# Mutating an antibody against a bacterial transposase

The starting design is an antibody Fv whose heavy and light chain loops sit against a loop, a helix and neighbouring strands of a bacterial transposase.

Target: MFRFDEGLKVYLHRDPVDFRYGMNSLSILVEQSMRLNPMDASLYVFGNRRRDRIKILGWDGNGFWLLMKRLEADRFTWPDKKTEVVTMTTDLLHALLDGDDITTIQRHPKREYRRVS

Starting design: VH: QVQLVQSGAEVKKPGSSVKVSCKASGYTFTSYTMHWVRQAPGQGLEWMGEIWPQDGYTDYNQRFKGRVTITADESTSTAYMELSSLRSEDTAVYYCARITNDGGLALDIWGQGTLVTVSS VL: DIVMTQTPLSLSVTPGQPASISCRSSQSLVPYVGFTNLHWYLQKPGQSPQLLIYEASKRASGVPDRFSGSGSGTDFTLKISRVEAEDVGVYYCMQDADELITFGQGTKLEIK

Backbone model:
Amino acid sequence: MFRFDEGLKVYLHRDPVDFRYGMNSLSILVEQSMRLNPMDASLYVFGNRRRDRIKILGWDGNGFWLLMKRLEADRFTWPDKKTEVVTMTTDLLHALLDGDDITTIQRHPKREYRRVS
Amino acid sequence: QVQLVQSGAEVKKPGSSVKVSCKASGYTFTSYTMHWVRQAPGQGLEWMGEIWPQDGYTDYNQRFKGRVTITADESTSTAYMELSSLRSEDTAVYYCARITNDGGLALDIWGQGTLVTVSS
Amino acid sequence: DIVMTQTPLSLSVTPGQPASISCRSSQSLVPYVGFTNLHWYLQKPGQSPQLLIYEASKRASGVPDRFSGSGSGTDFTLKISRVEAEDVGVYYCMQDADELITFGQGTKLEIK
């Protein structure tokens, strides 16, 4: 089971991304479209149009990592937010990856949750 | 270096099927989608479909849906395109091509082409 | 589907003279990843297509600087500043902005 460091900031790209794009193209999307630094201590989360695959771009100080997960039978429950970029915690990211409805968690119980590190 | 080598020319009868192979070398086969493009004699280029070899995801030009099947064998770094219910209009050169996964998604490496002739 | 329309479909050029090929898309090619998903290919007689210009304006490796590409949105242009005998062939534009690939009809370039 993959567990991300709790100190990482997580930014999710709301709109679908063409998953033919690789690591370098996704890092440019982070910089030019999301207006963020792809080499920060952050995770950048992308979903495909079908919502059955997710990619996570991260920087570890000397290189990029690109992780992909595919659901065999279901689809990810994707945030329906007004903004193009959705900010979340690594705990919420793990809930998304488990197939949970993070919009319910984010609106009610997770507003009270605090990370102290 | 990086290359795509296709199977040889084929002569087929109407109503039969053809399966063209495309062997990749010089790069990580599963890191790039593979595409099939055909060209009838004296005509332009027509995209047929794609496959991601790692997980078998495919997408097809609607014009060929139902007749084209694209597959890949990761262990041999080989993609295949099968076209069924052949007609004389399917006489063409069939190319495989790799798309870049950096930048604007260009078809940067092409196979040599495979002539498929459909005649009665 | 996005339709790509090339003009002219045929071009006969005296060596040393310029050539210009237009490609128009039925929809704006507005990239959401910061790339223009419009590419140009040259198919020389008896050969496979080869990448010439990518992302509207970038020359592929080994392509002479007499080739240039420009344009955005729906209108794109390939220019050859001085045509040489080796430039004979059919030129295709291609788009892949919507996860489907479409080609223009092709422009045949011949030497007068």

All structures and binding changes here are computed predictions, not experimental observations. Numbering runs sequentially along each chain.

The light chain's first binding loop covers target Y21 and the helix bearing S25, I28 and L29. Heavy L105 lies against target R20 and Y21, while the heavy chain's second binding loop faces target R50, R53 and R70. This design is the current lead as we begin.

## Light P31K

Q: Light P31 has no steady contact with the target. Is P31K deleterious to binding?

A: No, it is predicted to be neutral, and the current lead stays. The lysine comes near target R49, but the like charges apparently cost little.

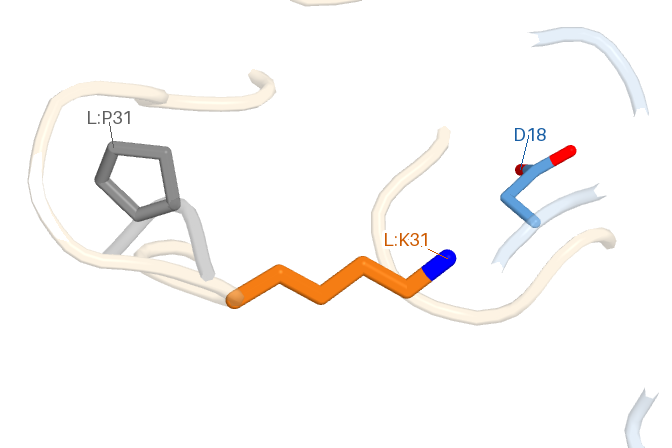
Light P31K is shown with target D18, with the old side chain gray, the new one orange and the target blue. These views use one predicted model apiece and draw its polar contacts as dashes; the discussion ignores those that don't recur across predictions.

## Light V33G

Q: Light V33 rests against target Y21 and L29. If V33G were the only difference from the current lead, would binding remain the same?

A: No, predicted binding decreases. The variant cannot be placed reliably, but removing the side chain probably sacrifices useful hydrophobic contact.

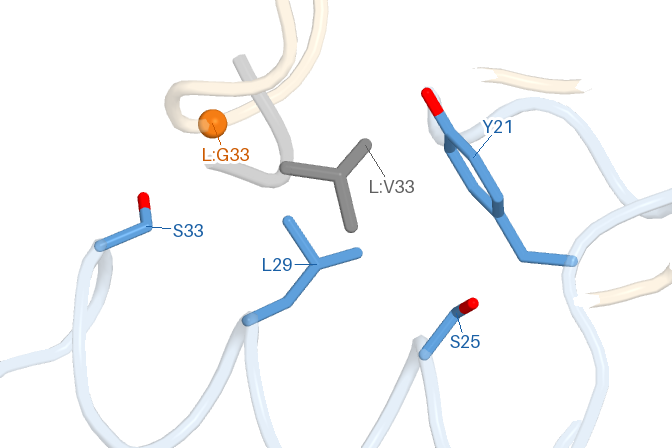
Light V33G is shown with target Y21, S25, L29 and S33.

## Heavy E50D and light N37I/L100W

Q: Heavy E50 grazes target R20, light N37 hydrogen-bonds to target Y21, and light L100 makes no lasting contact. What does heavy E50D with light N37I/L100W do to binding?

A: It impairs modelled binding and leaves the pose uncertain. Isoleucine cannot keep asparagine's hydrogen bond, although any of these mutations could be responsible.

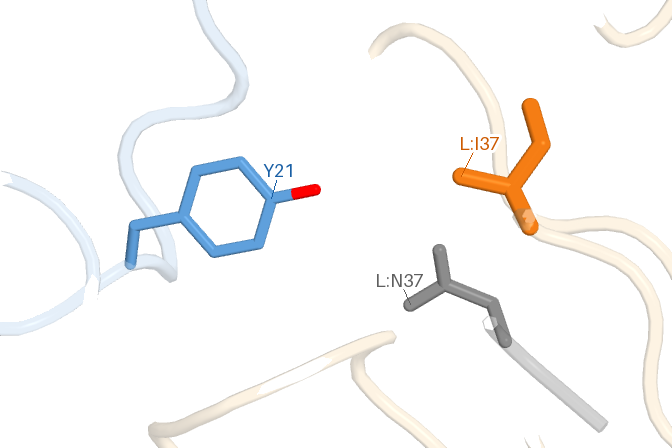
Light N37I is shown with target Y21.

## Light F35H

Q: Light F35 lies against target Y21, S25 and I28. Could you tell me whether F35H loses or gains affinity?

A: It loses predicted affinity. No dependable pose emerges, but the smaller, more polar ring may suit this largely hydrophobic patch less well.

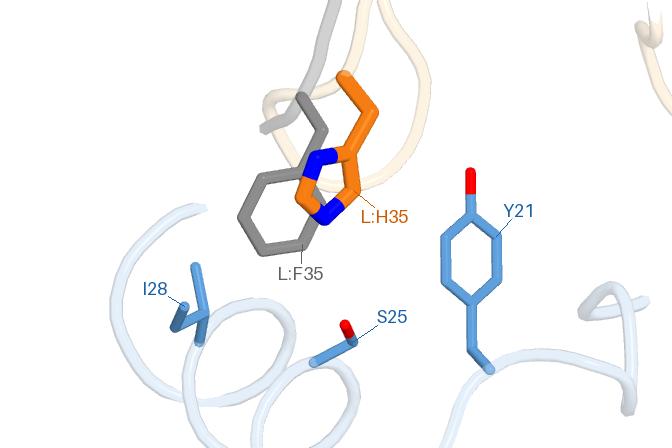
Light F35H is shown with target Y21, S25 and I28.

## Heavy A106G and light Y32E/E99A

Q: Heavy A106 has no steady target partner. Light Y32 touches target V17 and L29 and hydrogen-bonds to the D18 backbone; light E99 adjoins target D18 and forms a salt bridge with R49. Is heavy A106G with light Y32E/E99A deleterious?

A: Yes, it is predicted to be, and the geometry is unresolved. Losing the aromatic ring or the salt bridge could explain this, as could glutamate at light 32 repelling target D18.

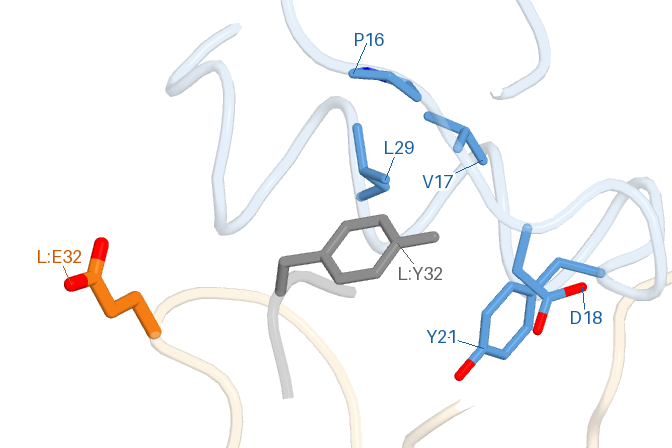
Light Y32E is overlaid on the earlier pose, with target V17, D18, Y21 and L29.

## Heavy T33V/Y57R/L105F

Q: Heavy T33 brushes target R20, heavy Y57 hydrogen-bonds to target R50, and heavy L105 contacts target R20 and Y21. With T33V/Y57R/L105F, would binding remain the same?

A: No, it is expected to decrease. Placing arginine near target R50 is one suspect, but the mutations come together and their arrangement is unclear.

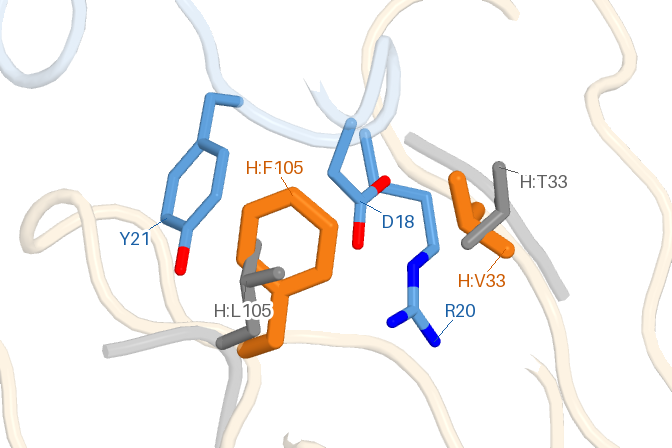
Heavy T33V/L105F is overlaid on the earlier pose, with target D18, R20 and Y21.

## Heavy D55W

Q: Heavy D55 forms salt bridges with target R53 and R70. What does D55W do to binding?

A: It impairs predicted binding. There is no trustworthy pose, but a bulky neutral ring presumably cannot replace an acid between these arginines.

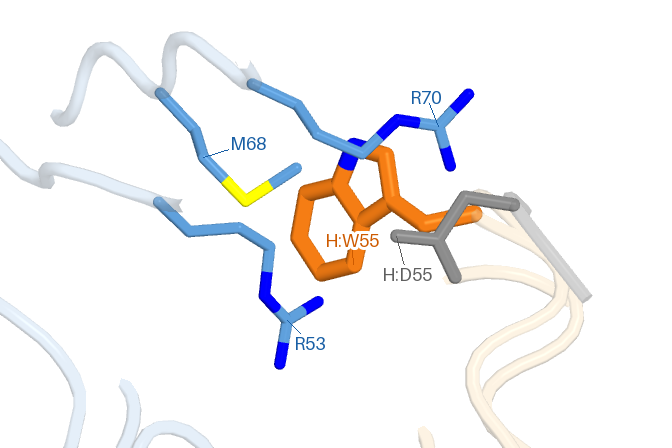
Heavy D55W is overlaid on the earlier pose, with target R53, M68 and R70.

## Heavy E50Q/W52E/I99E

Q: Heavy E50 and I99 just reach target R20, and heavy W52 leans on target R53. Does E50Q/W52E/I99E lose or gain affinity?

A: It loses computed affinity, with no settled pose to explain why. Adding acids near arginines is apparently not enough.

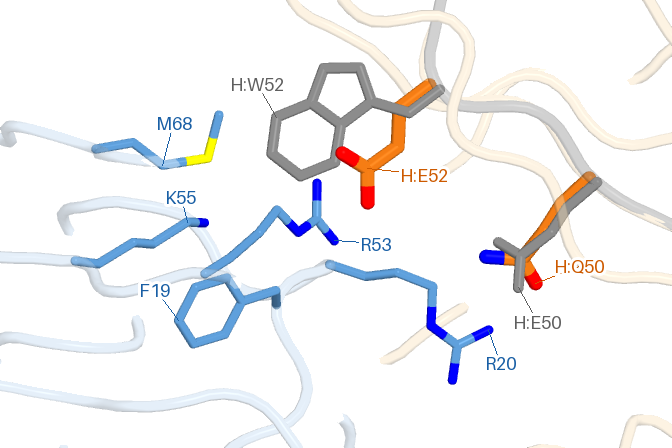
Heavy E50Q/W52E is overlaid on the earlier pose, with target F19, R20, R53 and K55.

## Heavy N101I and light G34D/F35V

Q: Heavy N101 bonds backbone to backbone with target G22, light G34 skims target Q32, and light F35 covers target Y21, S25 and I28. Is heavy N101I with light G34D/F35V deleterious?

A: Yes, predicted binding falls, and the placement is uncertain. Losing phenylalanine may contribute, as light F35H suggests, but its share is not isolated.

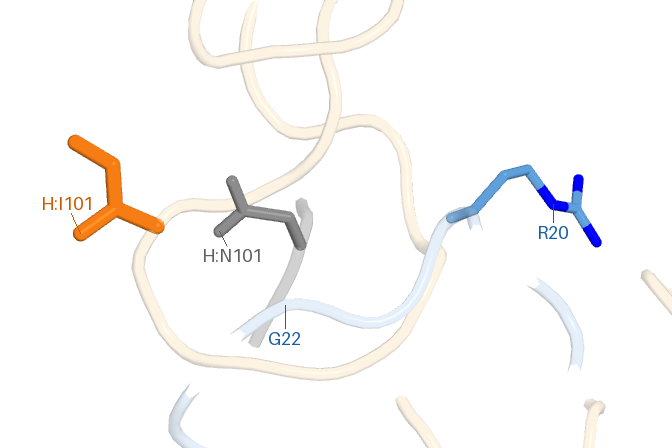
Heavy N101I is overlaid on the earlier pose, with target R20 and G22.

## Light L100Q

Q: Light L100 lacks a stable target contact. With L100Q alone, would binding remain the same?

A: Yes, predicted binding is about the same, though the pose is doubtful. This side chain probably contributes little, and the starting design remains the current lead.

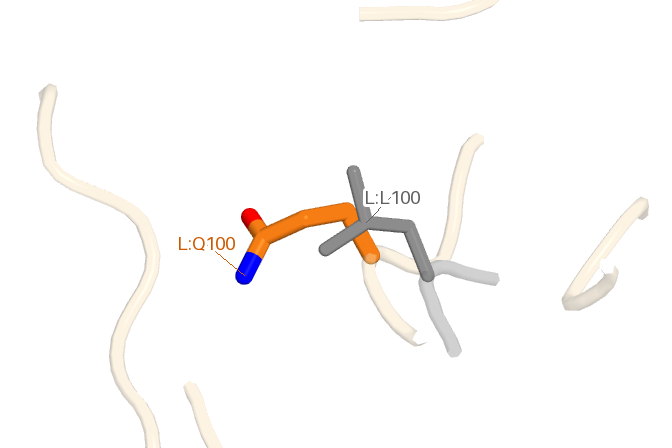
Light L100Q is shown with no target residue close enough to draw.

## Light V33Y

Q: Return to light V33, against target Y21 and L29. What does V33Y do to binding?

A: It impairs computed binding and gives no reliable placement. Since glycine also fares worse, the site seems to prefer a modest hydrophobic side chain.

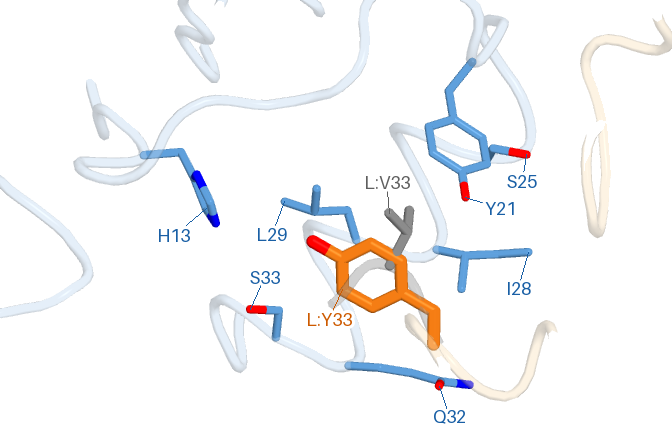
Light V33Y is shown with target Y21, I28, L29 and Q32.

## Heavy D102Y and light G34N/F35T

Q: Heavy D102 hydrogen-bonds to target N24, light G34 grazes target Q32, and light F35 meets target Y21 and the helix. Does heavy D102Y with light G34N/F35T lose or gain affinity?

A: It loses predicted affinity. The new contacts are unknown, but the result fits the other designs that give up light F35, without proving that cause.

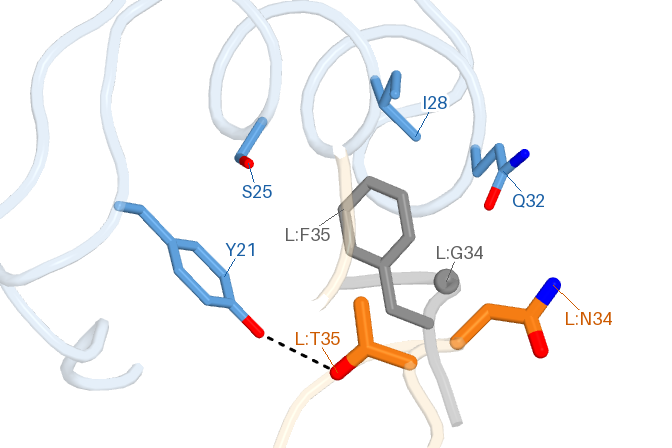
Light G34N/F35T is shown with target Y21, S25, I28 and Q32.

## Light D96S

Q: Light D96 makes a backbone hydrogen bond to target R20. Is D96S deleterious?

A: No, it is predicted to be highly advantageous, and this design becomes the current lead. Serine only brushes target D18 and R20, but heavy E50 gains a salt bridge, and light D98 a backbone hydrogen bond, to that arginine. Light F35 reaches target L29, light E99 leaves the like-charged target D18, and heavy G103 loses its bond to target S25. Removing an acid may relieve charge crowding and let the loops resettle.

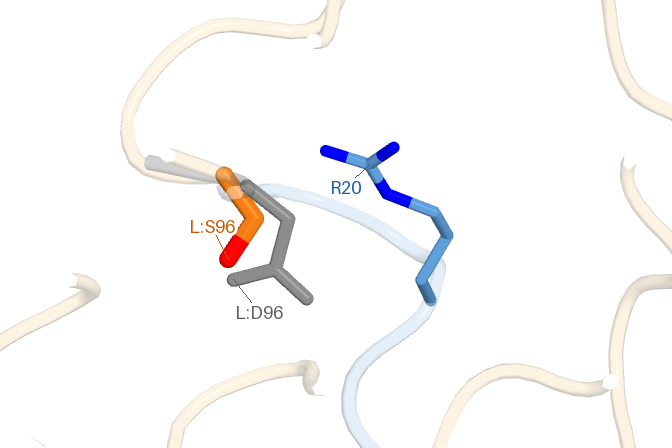
Light D96S is shown with target R20.

## Light G34L

Q: Light G34 lightly touches target Q32. If G34L were the only difference from the current lead, would binding remain the same?

A: No, modelled binding decreases, so glycine stays. Leucine contacts target I28 and L29, heavy D55 reaches target M68, and light S96 bonds to target R20. However, light F35 loses target L29 and heavy E50 loses its salt bridge. The added bulk may shift the overall fit.

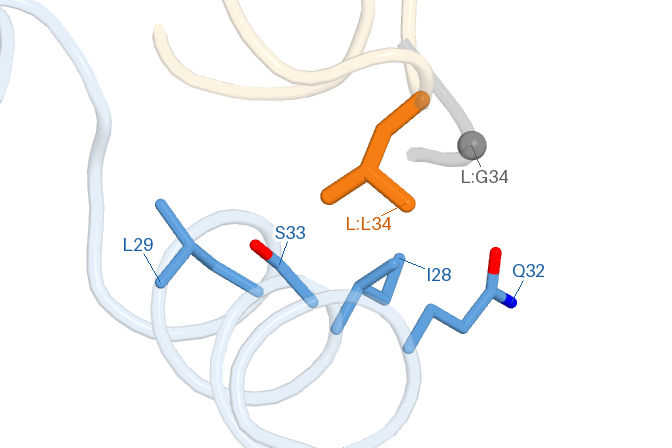
Light G34L is shown with target I28, L29, Q32 and S33.

## Heavy W52H/Q54E/I99M

Q: In the current lead, heavy W52 rests on target K55, heavy Q54 has no steady partner, and heavy I99 lies against target R20. What does W52H/Q54E/I99M do to binding?

A: It enhances predicted binding and is carried forward. Heavy H52 meets target F19 and R20, heavy E54 forms a salt bridge with target K55 and touches M68, and heavy M99 stays against target R20. Among other shifts, heavy E50 trades its salt bridge for simple contact with R20, so that bridge seems dispensable. The new charge pair and a snugger fit may both help, but no single mutation can take the credit.

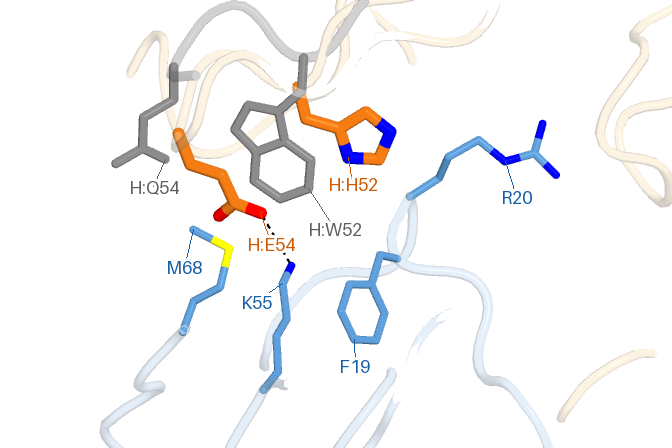
Heavy W52H/Q54E is shown with target F19, R20, K55 and M68.

## Heavy D59T

Q: Heavy D59 now forms a salt bridge with target R50. Does D59T lose or gain affinity?

A: Neither is predicted, and the current lead keeps aspartate. Threonine scarcely reaches target R50, suggesting that this bridge adds little.

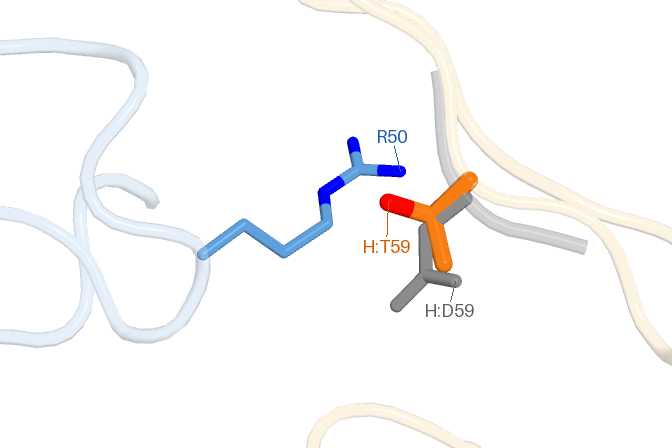
Heavy D59T is shown with target R50.

## What the target wants

The best design combines light D96S with heavy W52H/Q54E/I99M. It is predicted to bind far better than the start, with moderate confidence in the modelled interface.

Final design: VH: QVQLVQSGAEVKKPGSSVKVSCKASGYTFTSYTMHWVRQAPGQGLEWMGEIHPEDGYTDYNQRFKGRVTITADESTSTAYMELSSLRSEDTAVYYCARMTNDGGLALDIWGQGTLVTVSS VL: DIVMTQTPLSLSVTPGQPASISCRSSQSLVPYVGFTNLHWYLQKPGQSPQLLIYEASKRASGVPDRFSGSGSGTDFTLKISRVEAEDVGVYYCMQSADELITFGQGTKLEIK

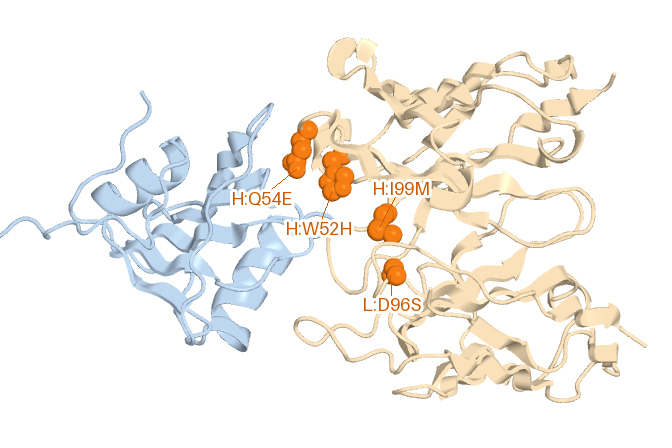
The final complex is shown with the target pale blue, the binder pale orange and the mutated side chains as orange spheres.

The predictions favor surrounding target R20, here with heavy T33, E50, H52, M99 and L105, plus backbone hydrogen bonds from light S96 and D98. The clearest single preference is for small, neutral serine over aspartate at light 96.

Around target Y21 and the helix, they favor compact hydrophobic valine at light 33, glycine at 34 and phenylalanine at 35. Aromatic light Y32 and hydrogen-bonding light N37 also meet Y21, though neither is tested alone. Facing target R53, K55 and R70, they favor an acid at heavy 55 and possibly at heavy 54, while the acid at heavy 59 appears optional.

The predictions argue against stripping or greatly enlarging light V33, adding bulk at light 34, making light F35 smaller or more polar, and exchanging heavy D55 for a large neutral ring.